The target is a nuclear transport factor 2 family protein from Pseudomonadota.

Target sequence: MTAEHMRRAIHAIFEAYQDDDRETVERYIAEDFSFTSPYDDAIDRAAYFERCWPNHKTLNSMAVERIFIDGDSAYVTYTGRNMSGRAFRNTEYFTFNGGKIASIEVYFGPEYKDGHMLPAEIRHPNRMN

Starting minibinder sequence: MLTPEQQELLDLAEAKAPELPELVEEAREAMEANPDLNLSEHVMYNLFQFLADAETEEQRRKAVKIIIKIFSRD

This is the structural model for those sequences.
């Protein structure tokens, strides 16, 4: 798969995510697509669309910053701003197989508001015991 | 039947947006219509944070509308 095709697929996925364009995402991902993030470990295609896809509705904007390609894999850095004005910078690792996206693995950066880092908060407080 | 976390989200919407009773009722209806919707903790976190961060009526209205869109599968 060419680097140009990989770059085009990555940009298309980020545009589709922002535009509520599930059909385009489904065309670019493999049937055995796997998705990983801090919240989900190697979930399949159906679980991704139920659990994670709705998060695109929480975004105000996203911008791809860098794409680094190595063979059939890519690292993408991007920025975003959610609807409450919180900003973030993330990295995603893509693998490609058979001309399609085979997997995505997301690494979250912290959230910022007015130039200040906000602590990561999860609805499950992490108090041990 | 709503999960405990979904009920907490609805309770927060009611508390944060008392001036928008019809919109909050629409959110309740959307949530009750899809009680088995298995949203990631990340999505739920964002919904809670939007309500918590909302300071103006426009922001509160937007936060409740996003809940409606997600639970309606729009």
């Amino acid at each position: 798969m060419t680097a140009e095709h990989m770059r085009r697929a990555i940009h298309a996925i980020f545009e589709a995510y922002q535009d509520d364009d599930r059909e385009t995402v489904e065309r670019y991902i493999a049937e055995d697509f796997s998705f990983t993030s801090p919240y989900d470990d190697a979930i399949d295609r159906a679980a991704y669309f139920e659990r994670c896809w709705p998060n695109h509705k929480t975004l105000n904007s996203m911008a791809v910053e860098r794409i680094f390609i190595d063979g059939d894999s890519a690292y993408v850095t991007y920025t975003g701003r959610n609807m409450s004005g919180r900003a973030f910078r993330n990295t995603e690792y893509f693998t490609f197989n058979g001309g399609k996206i085979a997997s995505i693995e997301v690494y979250f950066g912290p959230e910022y508001k007015d130039g200040h880092m906000l602590p990561a908060e999860i609805r499950h407080p992490n108090r041990m015991n | 039947m709503l999960t405990p976390e979904q009920q907490e989200l609805l309770d927060l919407a009611e508390a944060k947006a008392p001036e928008l009773p019809e919109l909050v009722e629409e959110a309740r209806e959307a949530m009750e219509a899809n009680p088995d919707l298995n949203l990631s903790e990340h999505v739920m976190y964002n919904l809670f944070q939007f309500l918590a961060d909302a300071e103006t009526e426009e922001q509160r209205r937007k936060a409740v509308k996003i809940i409606i869109k997600i639970f309606s599968r729009d």

However plausible they look, all structures and binding effects here are computed predictions, not measurements.

The first candidate is E8R+E41T. In the starting binder, Glu8 forms a salt bridge with target Arg123, and Glu41 rests against target Tyr39. Predicted engagement of the target wanes, so the starting design remains the running best. Binder Arg8 only grazes target Asn129, while Thr41 meets target Tyr39 and Pro125. Reversing the charge of a salt bridge partner is a likely cost, though neither swap is tested alone.

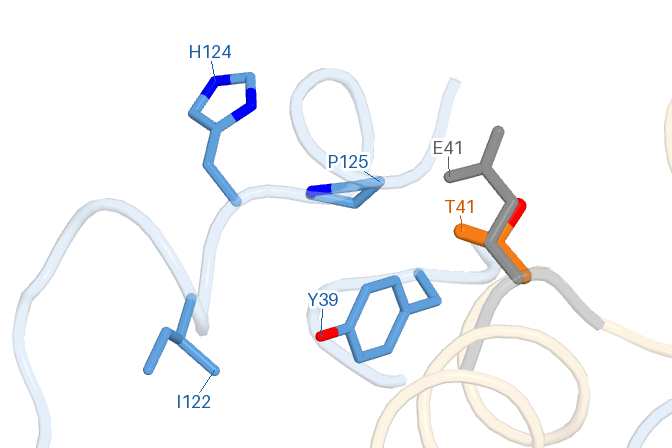
E41T near target Tyr39 and Pro125, with the old side chain gray, the new one orange and target residues blue. These views use one predicted model apiece and draw its polar contacts as dashes; the text goes by what most predictions agree on, which may be fewer bonds.

A15E+H42R changes binder Ala15, which has no lasting target contact, and His42, which lies against target Tyr39 and Phe108 and hydrogen-bonds to Asn55. With these swaps, the running best is predicted to be outperformed, and both carry forward. Binder Arg42 keeps the aromatic neighbors and adds a salt bridge to target Glu121, while binder Asn46 gains a hydrogen bond to target Thr58. Arginine may fit because it can lie along rings and still reach an acid.

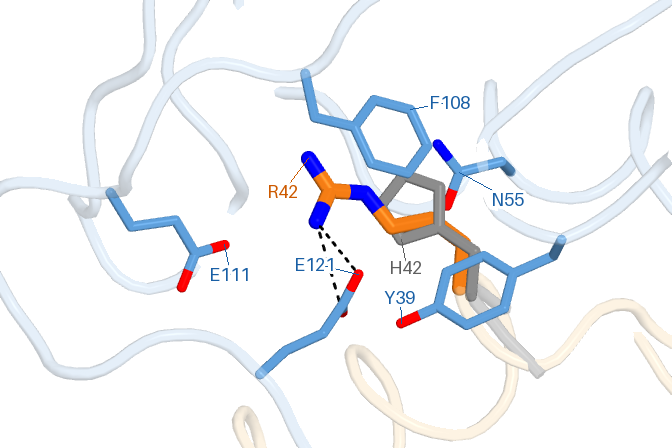
H42R among target Tyr39, Asn55, Phe108 and Glu121.

In L12V+Y45E, binder Leu12 starts off the interface, whereas Tyr45 in helix 3 hydrogen-bonds to target Arg86 and Glu111 and, through its backbone, His124. This candidate's predicted binding is weaker than that of the running best. Binder Glu45 trades those bonds for one to target Tyr39, and Val12 stays clear. Glutamate probably lacks tyrosine's reach and may be repelled by target Glu111 and Glu121.

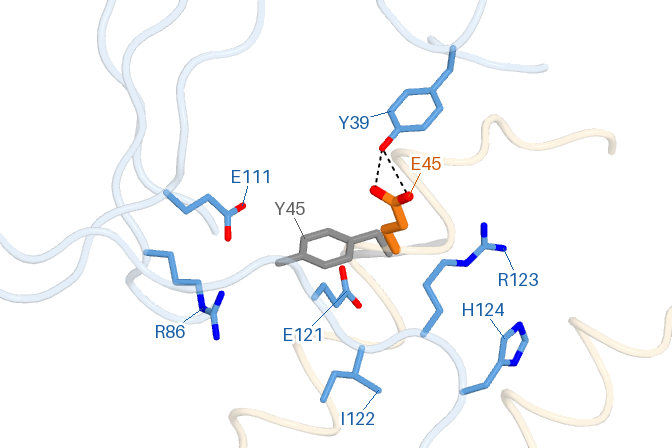
Y45E with target Tyr39, Arg86, Glu111 and Glu121.

L37R+Y45E pairs the same Tyr45 swap with one at binder Leu37, a loop residue leaning on target Glu50. What the pair does is reduce modelled binding. Binder Arg37 merely brushes target Glu50 and Pro54, and Glu45 again bonds only to target Tyr39. The missing tyrosine network is the likelier cause.

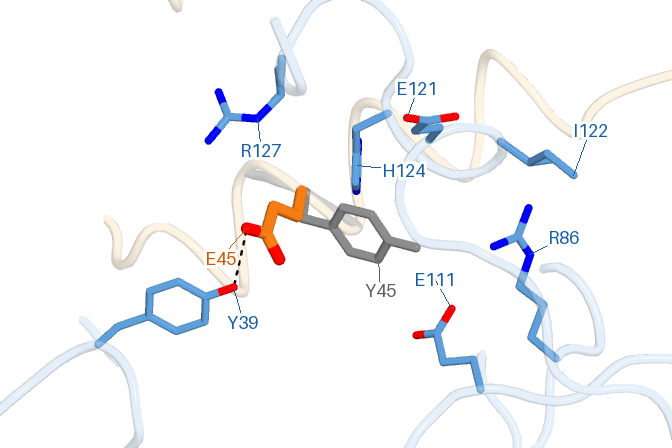
Y45E beside target Tyr39, Arg86, Glu111 and His124.

Y45E+D74Q replaces that tyrosine along with the binder's terminal Asp74, whose backbone hydrogen-bonds to target Lys57. The computed outcome is a binder likely looser than the running best. Gln74 preserves the backbone bond, and binder Glu45 finds a salt bridge to target Arg127 as well as the bond to Tyr39. Even a new charge pair apparently cannot replace what tyrosine supplies.

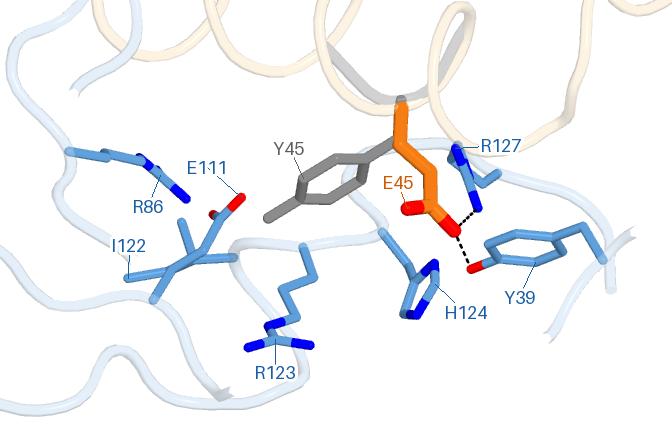
Y45E near target Tyr39, Arg86, Glu111 and Arg127.

L39R+E41R+R42A+F48Y spans the binder's loop and helix 3. Leu39 touches target Pro54, Glu41 target Tyr39 and Arg51, Arg42 target Tyr39, Phe108 and Glu121, and Phe48 target His124. If these swaps are introduced, the predicted verdict for binding is severe impairment. Binder Ala42 reaches only target Tyr39, and the salt bridges to target Arg51 and Glu121 vanish. Those losses plausibly outweigh binder Arg39's new bond to the target Glu50 backbone and Tyr48's contact with target Pro125.

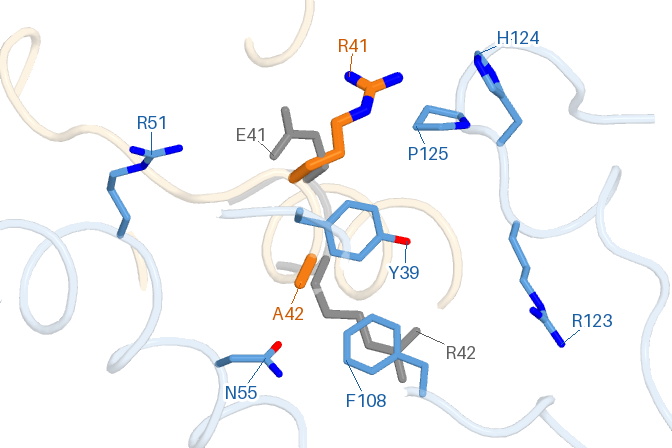
R42A and E41R with target Tyr39, Arg51 and Phe108.

L39F+N46I alters binder Leu39, next to target Pro54, and binder Asn46, which hydrogen-bonds to target Asn55 and Thr58. Predicted engagement of the target falls sharply. The binder cannot be placed reliably, so its new contacts are unknown. Isoleucine cannot make asparagine's side-chain hydrogen bonds, and phenylalanine may crowd the loop; either could be responsible.

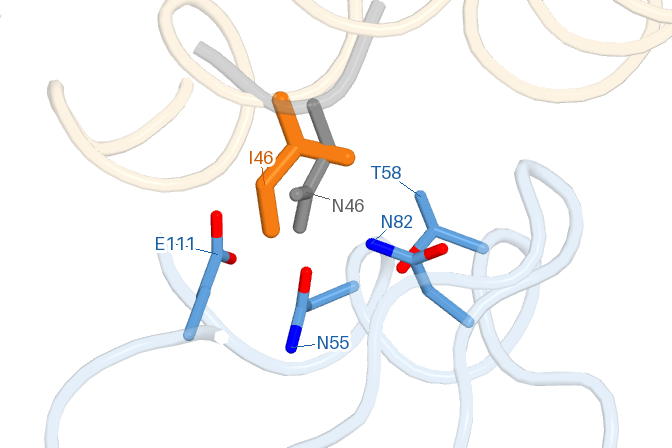
N46I beside target Asn55 and Thr58.

E8V+Y45D replaces binder Glu8, now only skimming target His124 and Asn126, and Tyr45, the partner of target Arg86 and Glu111. If it goes ahead, the running best is expected to remain the better binder. Val8 makes no lasting contact, and Asp45 hardly reaches target Tyr39 and Arg123. Like glutamate, aspartate seems a poor substitute for a long, hydroxyl-tipped ring.

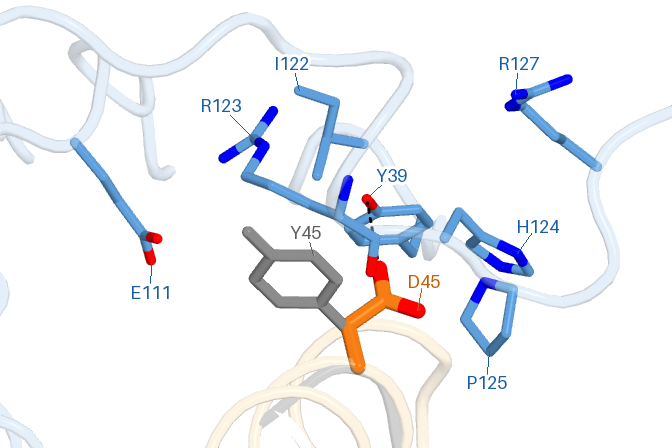
Y45D near target Tyr39, Glu111 and Arg123.

S40A+K62G involves binder Ser40, which bonds to the backbone of target Arg51 through both its own backbone and its hydroxyl, and binder Lys62, currently without a stable partner. Binding is predicted to be far weaker than that of the running best. Ala40 keeps the backbone pairing and touches target Cys52, but has no hydroxyl to offer. This small contact change hardly explains so large a drop; glycine may also destabilize helix 4.

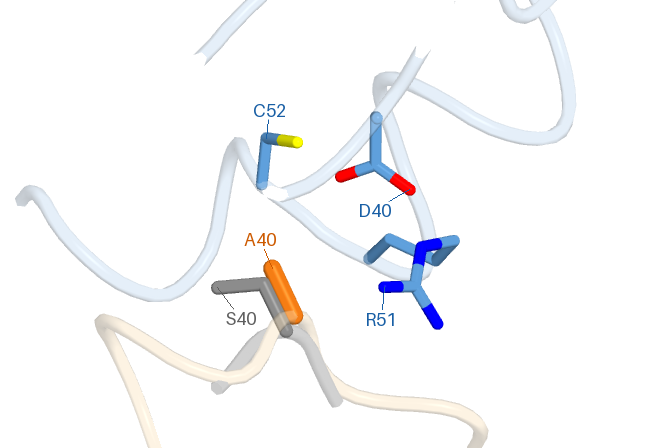
S40A with target Asp40, Arg51 and Cys52.

L37H+F50I changes binder Leu37, against target Glu50, and binder Phe50, which covers target Thr58, Asn82, Met83 and Ser84. Its predicted effect is to reduce binding. His37 leaves the interface, Ile50 retains only target Thr58 and Met83, and binder Tyr45 loses its bond to target Arg86. A smaller, branched side chain may cover this patch less well than a flat ring.

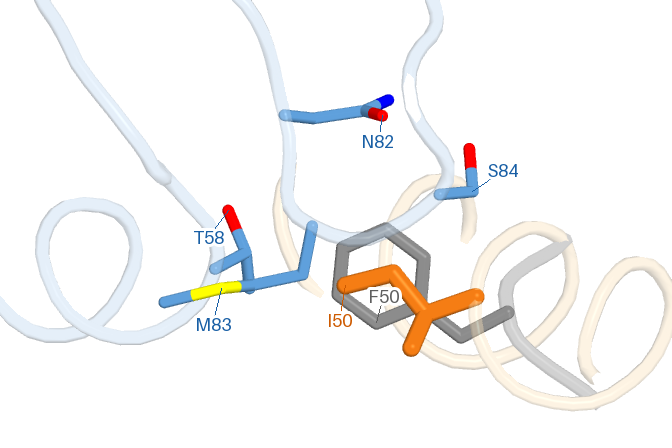
F50I against target Thr58, Asn82, Met83 and Ser84.

E8H+L12Y+S40Y+F50N combines swaps at the binder's peripheral Glu8 and Leu12 with ones at Ser40, bonded to target Arg51, and Phe50, over the target Met83 patch. The modelled result is a binder likely much looser than the running best. His8 sits clear, Tyr12 reaches target Pro125 and Asn126, and Tyr40 spreads toward target Tyr39, Asn55 and Phe108. However, Asn50 keeps only target Met83, and binder Tyr45 and Gln49 lose their bonds to target Arg86. Added bulk apparently fails to compensate for the disruption along helix 3.

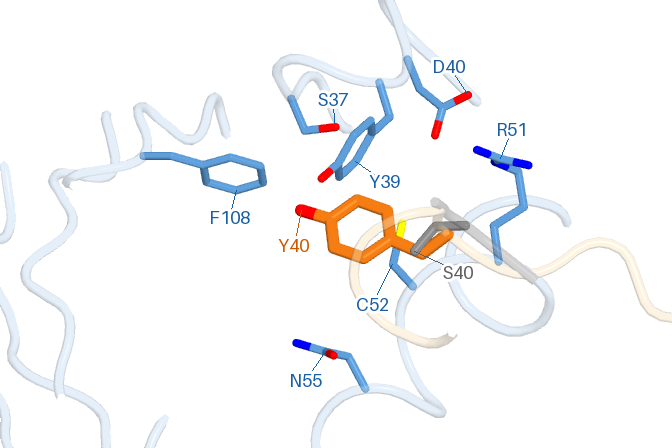
S40Y among target Tyr39, Arg51, Asn55 and Phe108.

E41P+F48V+F50W+S72R replaces binder Glu41, which meets target Tyr39 and Arg51, Phe48 on target His124, Phe50 on the target Met83 patch, and the unengaged Ser72. With these swaps introduced, the predicted verdict for binding is improvement, making this the running best. Pro41 stays on target Tyr39, Trp50 lies over target Thr58 and Met83, and Val48 and Arg72 have no lasting partners. Binder Val43, Leu47 and Ile66 gain contact with target Pro54, Thr58 and Lys57 respectively, although binder Ser40's hydroxyl bond goes. Proline may suit the start of helix 3, and the larger ring may seat that helix better, but no single swap can be credited.

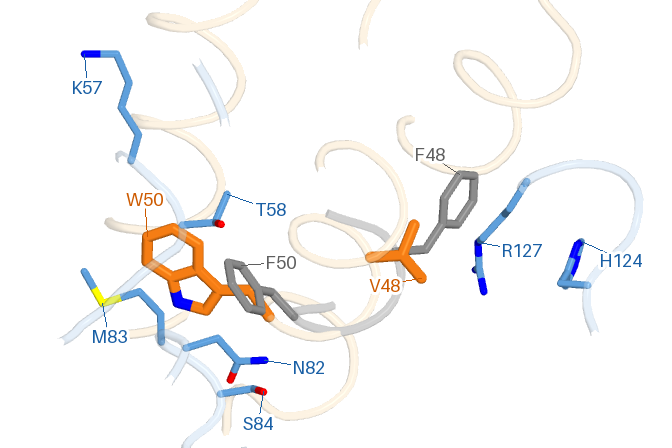
F50W and F48V with target Thr58, Met83 and His124.

L37W+W50M changes binder Leu37, beside target Glu50, and the newly adopted Trp50, over target Thr58 and Met83. Computed engagement of the target wanes. Binder Trp37 still touches target Glu50, but binder Asn38 loses its backbone bond to that residue, and Met50 lets go of target Thr58. This again suggests that an aromatic ring suits binder position 50.

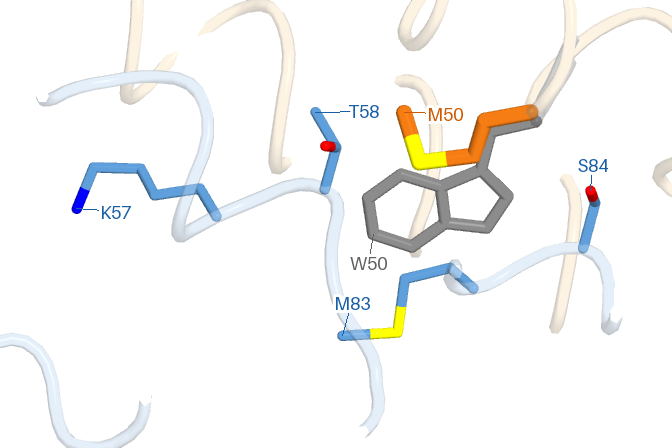
W50M near target Thr58 and Met83.

L39Q+S40N+I66V+I70M affects binder Leu39 and Ser40, which meet target Pro54 and Arg51 respectively, and the helix 4 residues Ile66 and Ile70, both against target Lys57. The running best is predicted to be by far the better binder. No dependable arrangement of the complex emerges, so contacts cannot explain the drop. Disturbing the loop with polar amides is one possibility.

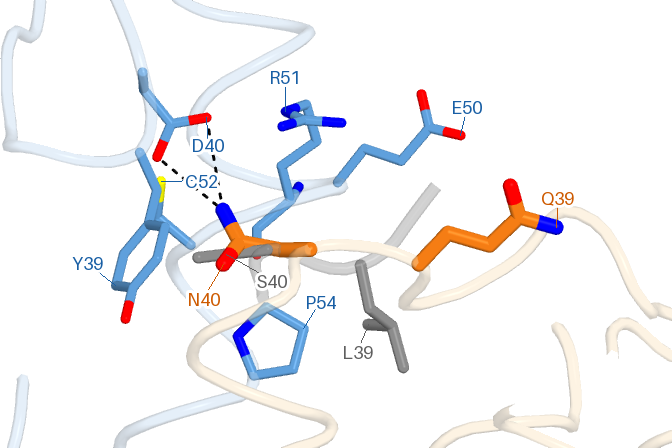
S40N and L39Q with target Glu50, Arg51 and Pro54.

L39H+L47N exchanges two binder leucines, Leu39 on target Pro54 and Leu47 on target Thr58. This candidate's modelled binding is much weaker than that of the running best. Its position on the target is uncertain. Both swaps put polar groups where nonpolar side chains sat, which may make these surfaces costlier to bury.

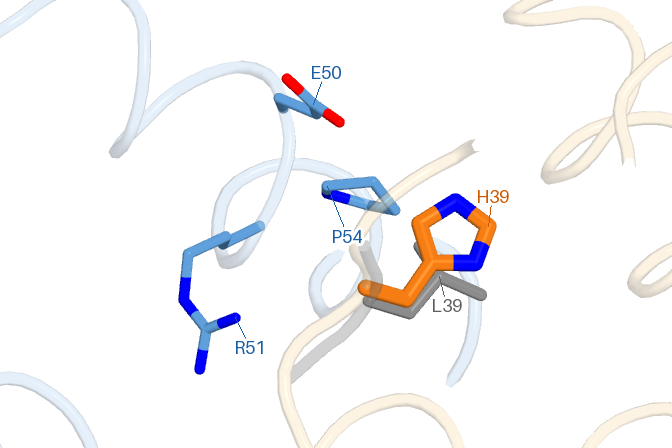
L39H beside target Glu50, Arg51 and Pro54.

D36Y+V43T alters binder Asp36, in glancing contact with target Glu50, and binder Val43, nestled against target Pro54 and Asn55. What it does in the prediction is reduce binding. Tyr36 remains marginal, while Thr43 gains a hydrogen bond to target Asn55 and loses Pro54. Since threonine and valine are similar in shape, nonpolar contact may matter more here than an added bond.

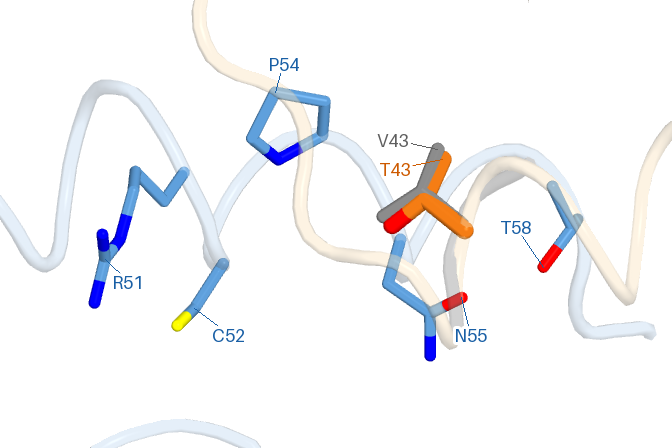
V43T against target Pro54 and Asn55.

L37R+I66V revisits binder Leu37, on target Glu50, and binder Ile66, on target Lys57. The predicted outcome is a binder likely tighter than the running best, and both swaps are kept. Arg37 forms a salt bridge with target Glu50 and hydrogen-bonds to its backbone. Val66 stays on target Lys57, while binder Arg42 loses its salt bridge to target Glu121. The new charge pair is the probable gain, though it did not form in L37R+Y45E and so seems to depend on the surrounding design.

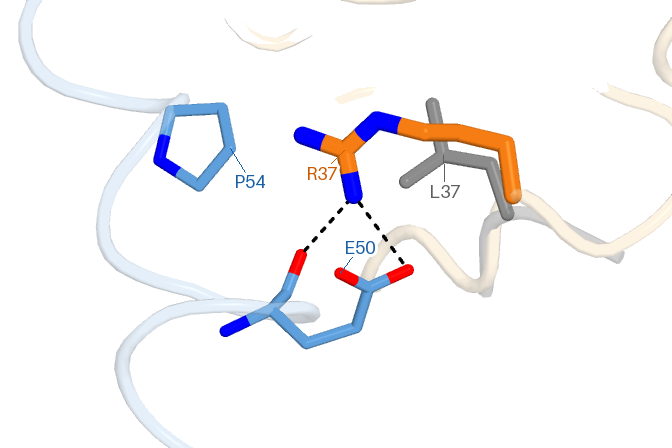
L37R with target Glu50 and Pro54.

D36R+L39I+V43E+L47K changes binder Asp36, at the edge of target Glu50, and binder Leu39, Val43 and Leu47, which line target Pro54, Asn55 and Thr58. If it is introduced, the expected verdict for binding is heavy impairment. There is no trustworthy placement from which to read contacts. Burying charges at binder positions 43 and 47 is a plausible cause.

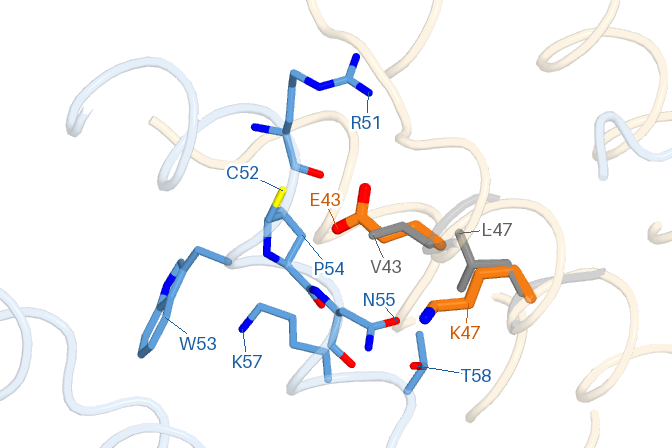
V43E and L47K, laid onto the earlier design's pose, near target Pro54, Asn55 and Thr58.

P41N+W50I replaces binder Pro41, against target Tyr39, and binder Trp50, over target Thr58 and Met83. Predicted engagement of the target declines. Asn41 keeps its neighbor, but Ile50 touches target Asn82 and Met83, and binder Asn46's bond and Leu47's contact with target Thr58 both disappear. The large ring may help hold this stretch of helix 3 in place.

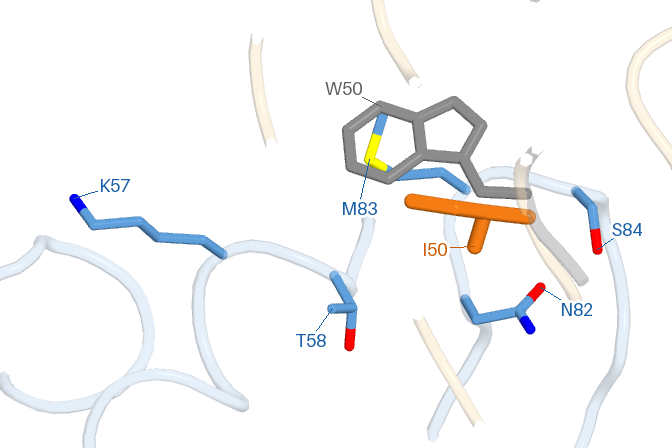
W50I among target Thr58, Asn82 and Met83.

The best design overall carries A15E+L37R+E41P+H42R+F48V+F50W+I66V+S72R. It has a confidently modelled interface and is predicted to bind far better than the start.

Final sequence: MLTPEQQELLDLAEEKAPELPELVEEAREAMEANPDRNLSPRVMYNLVQWLADAETEEQRRKAVKVIIKIFRRD

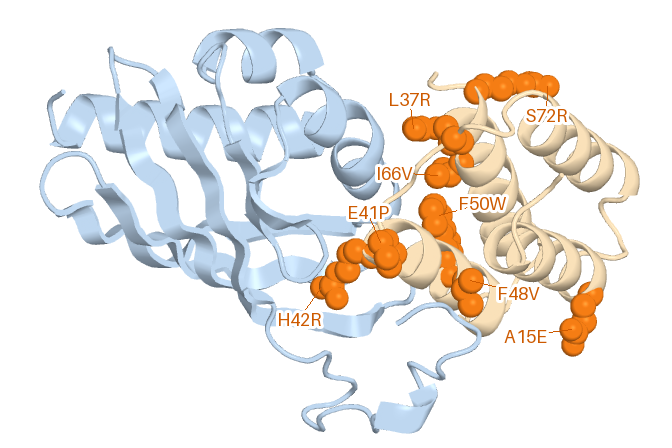
The whole final complex, with the target pale blue, the binder pale orange and side chains that differ from the start as orange spheres.

Against this target, the predictions favor an interface carried by binder helix 3 and the loop before it, though each preference is inferred from swaps made in combination. In the loop, they favor Arg37 to pair with target Glu50, Leu39 against target Pro54, and Ser40 with its backbone bonded to target Arg51. In helix 3, they favor Pro41 and the long Arg42 by target Tyr39, nonpolar Val43 and Leu47 against target Pro54 and Thr58, and a large aromatic at position 50 over target Thr58 and Met83. The favored polar contacts run from binder Tyr45 to target Arg86 and Glu111, and from binder Asn46 to target Asn55 and Thr58. Binder Gln49 and Asp53, never varied, also hold target Arg86.

The predictions disfavor acids at binder position 45, polar or charged groups at 43 and 47, and nonaromatic residues at 50. Binder Leu39 and Ser40 are best left alone, since every candidate that changes either is predicted to bind far worse.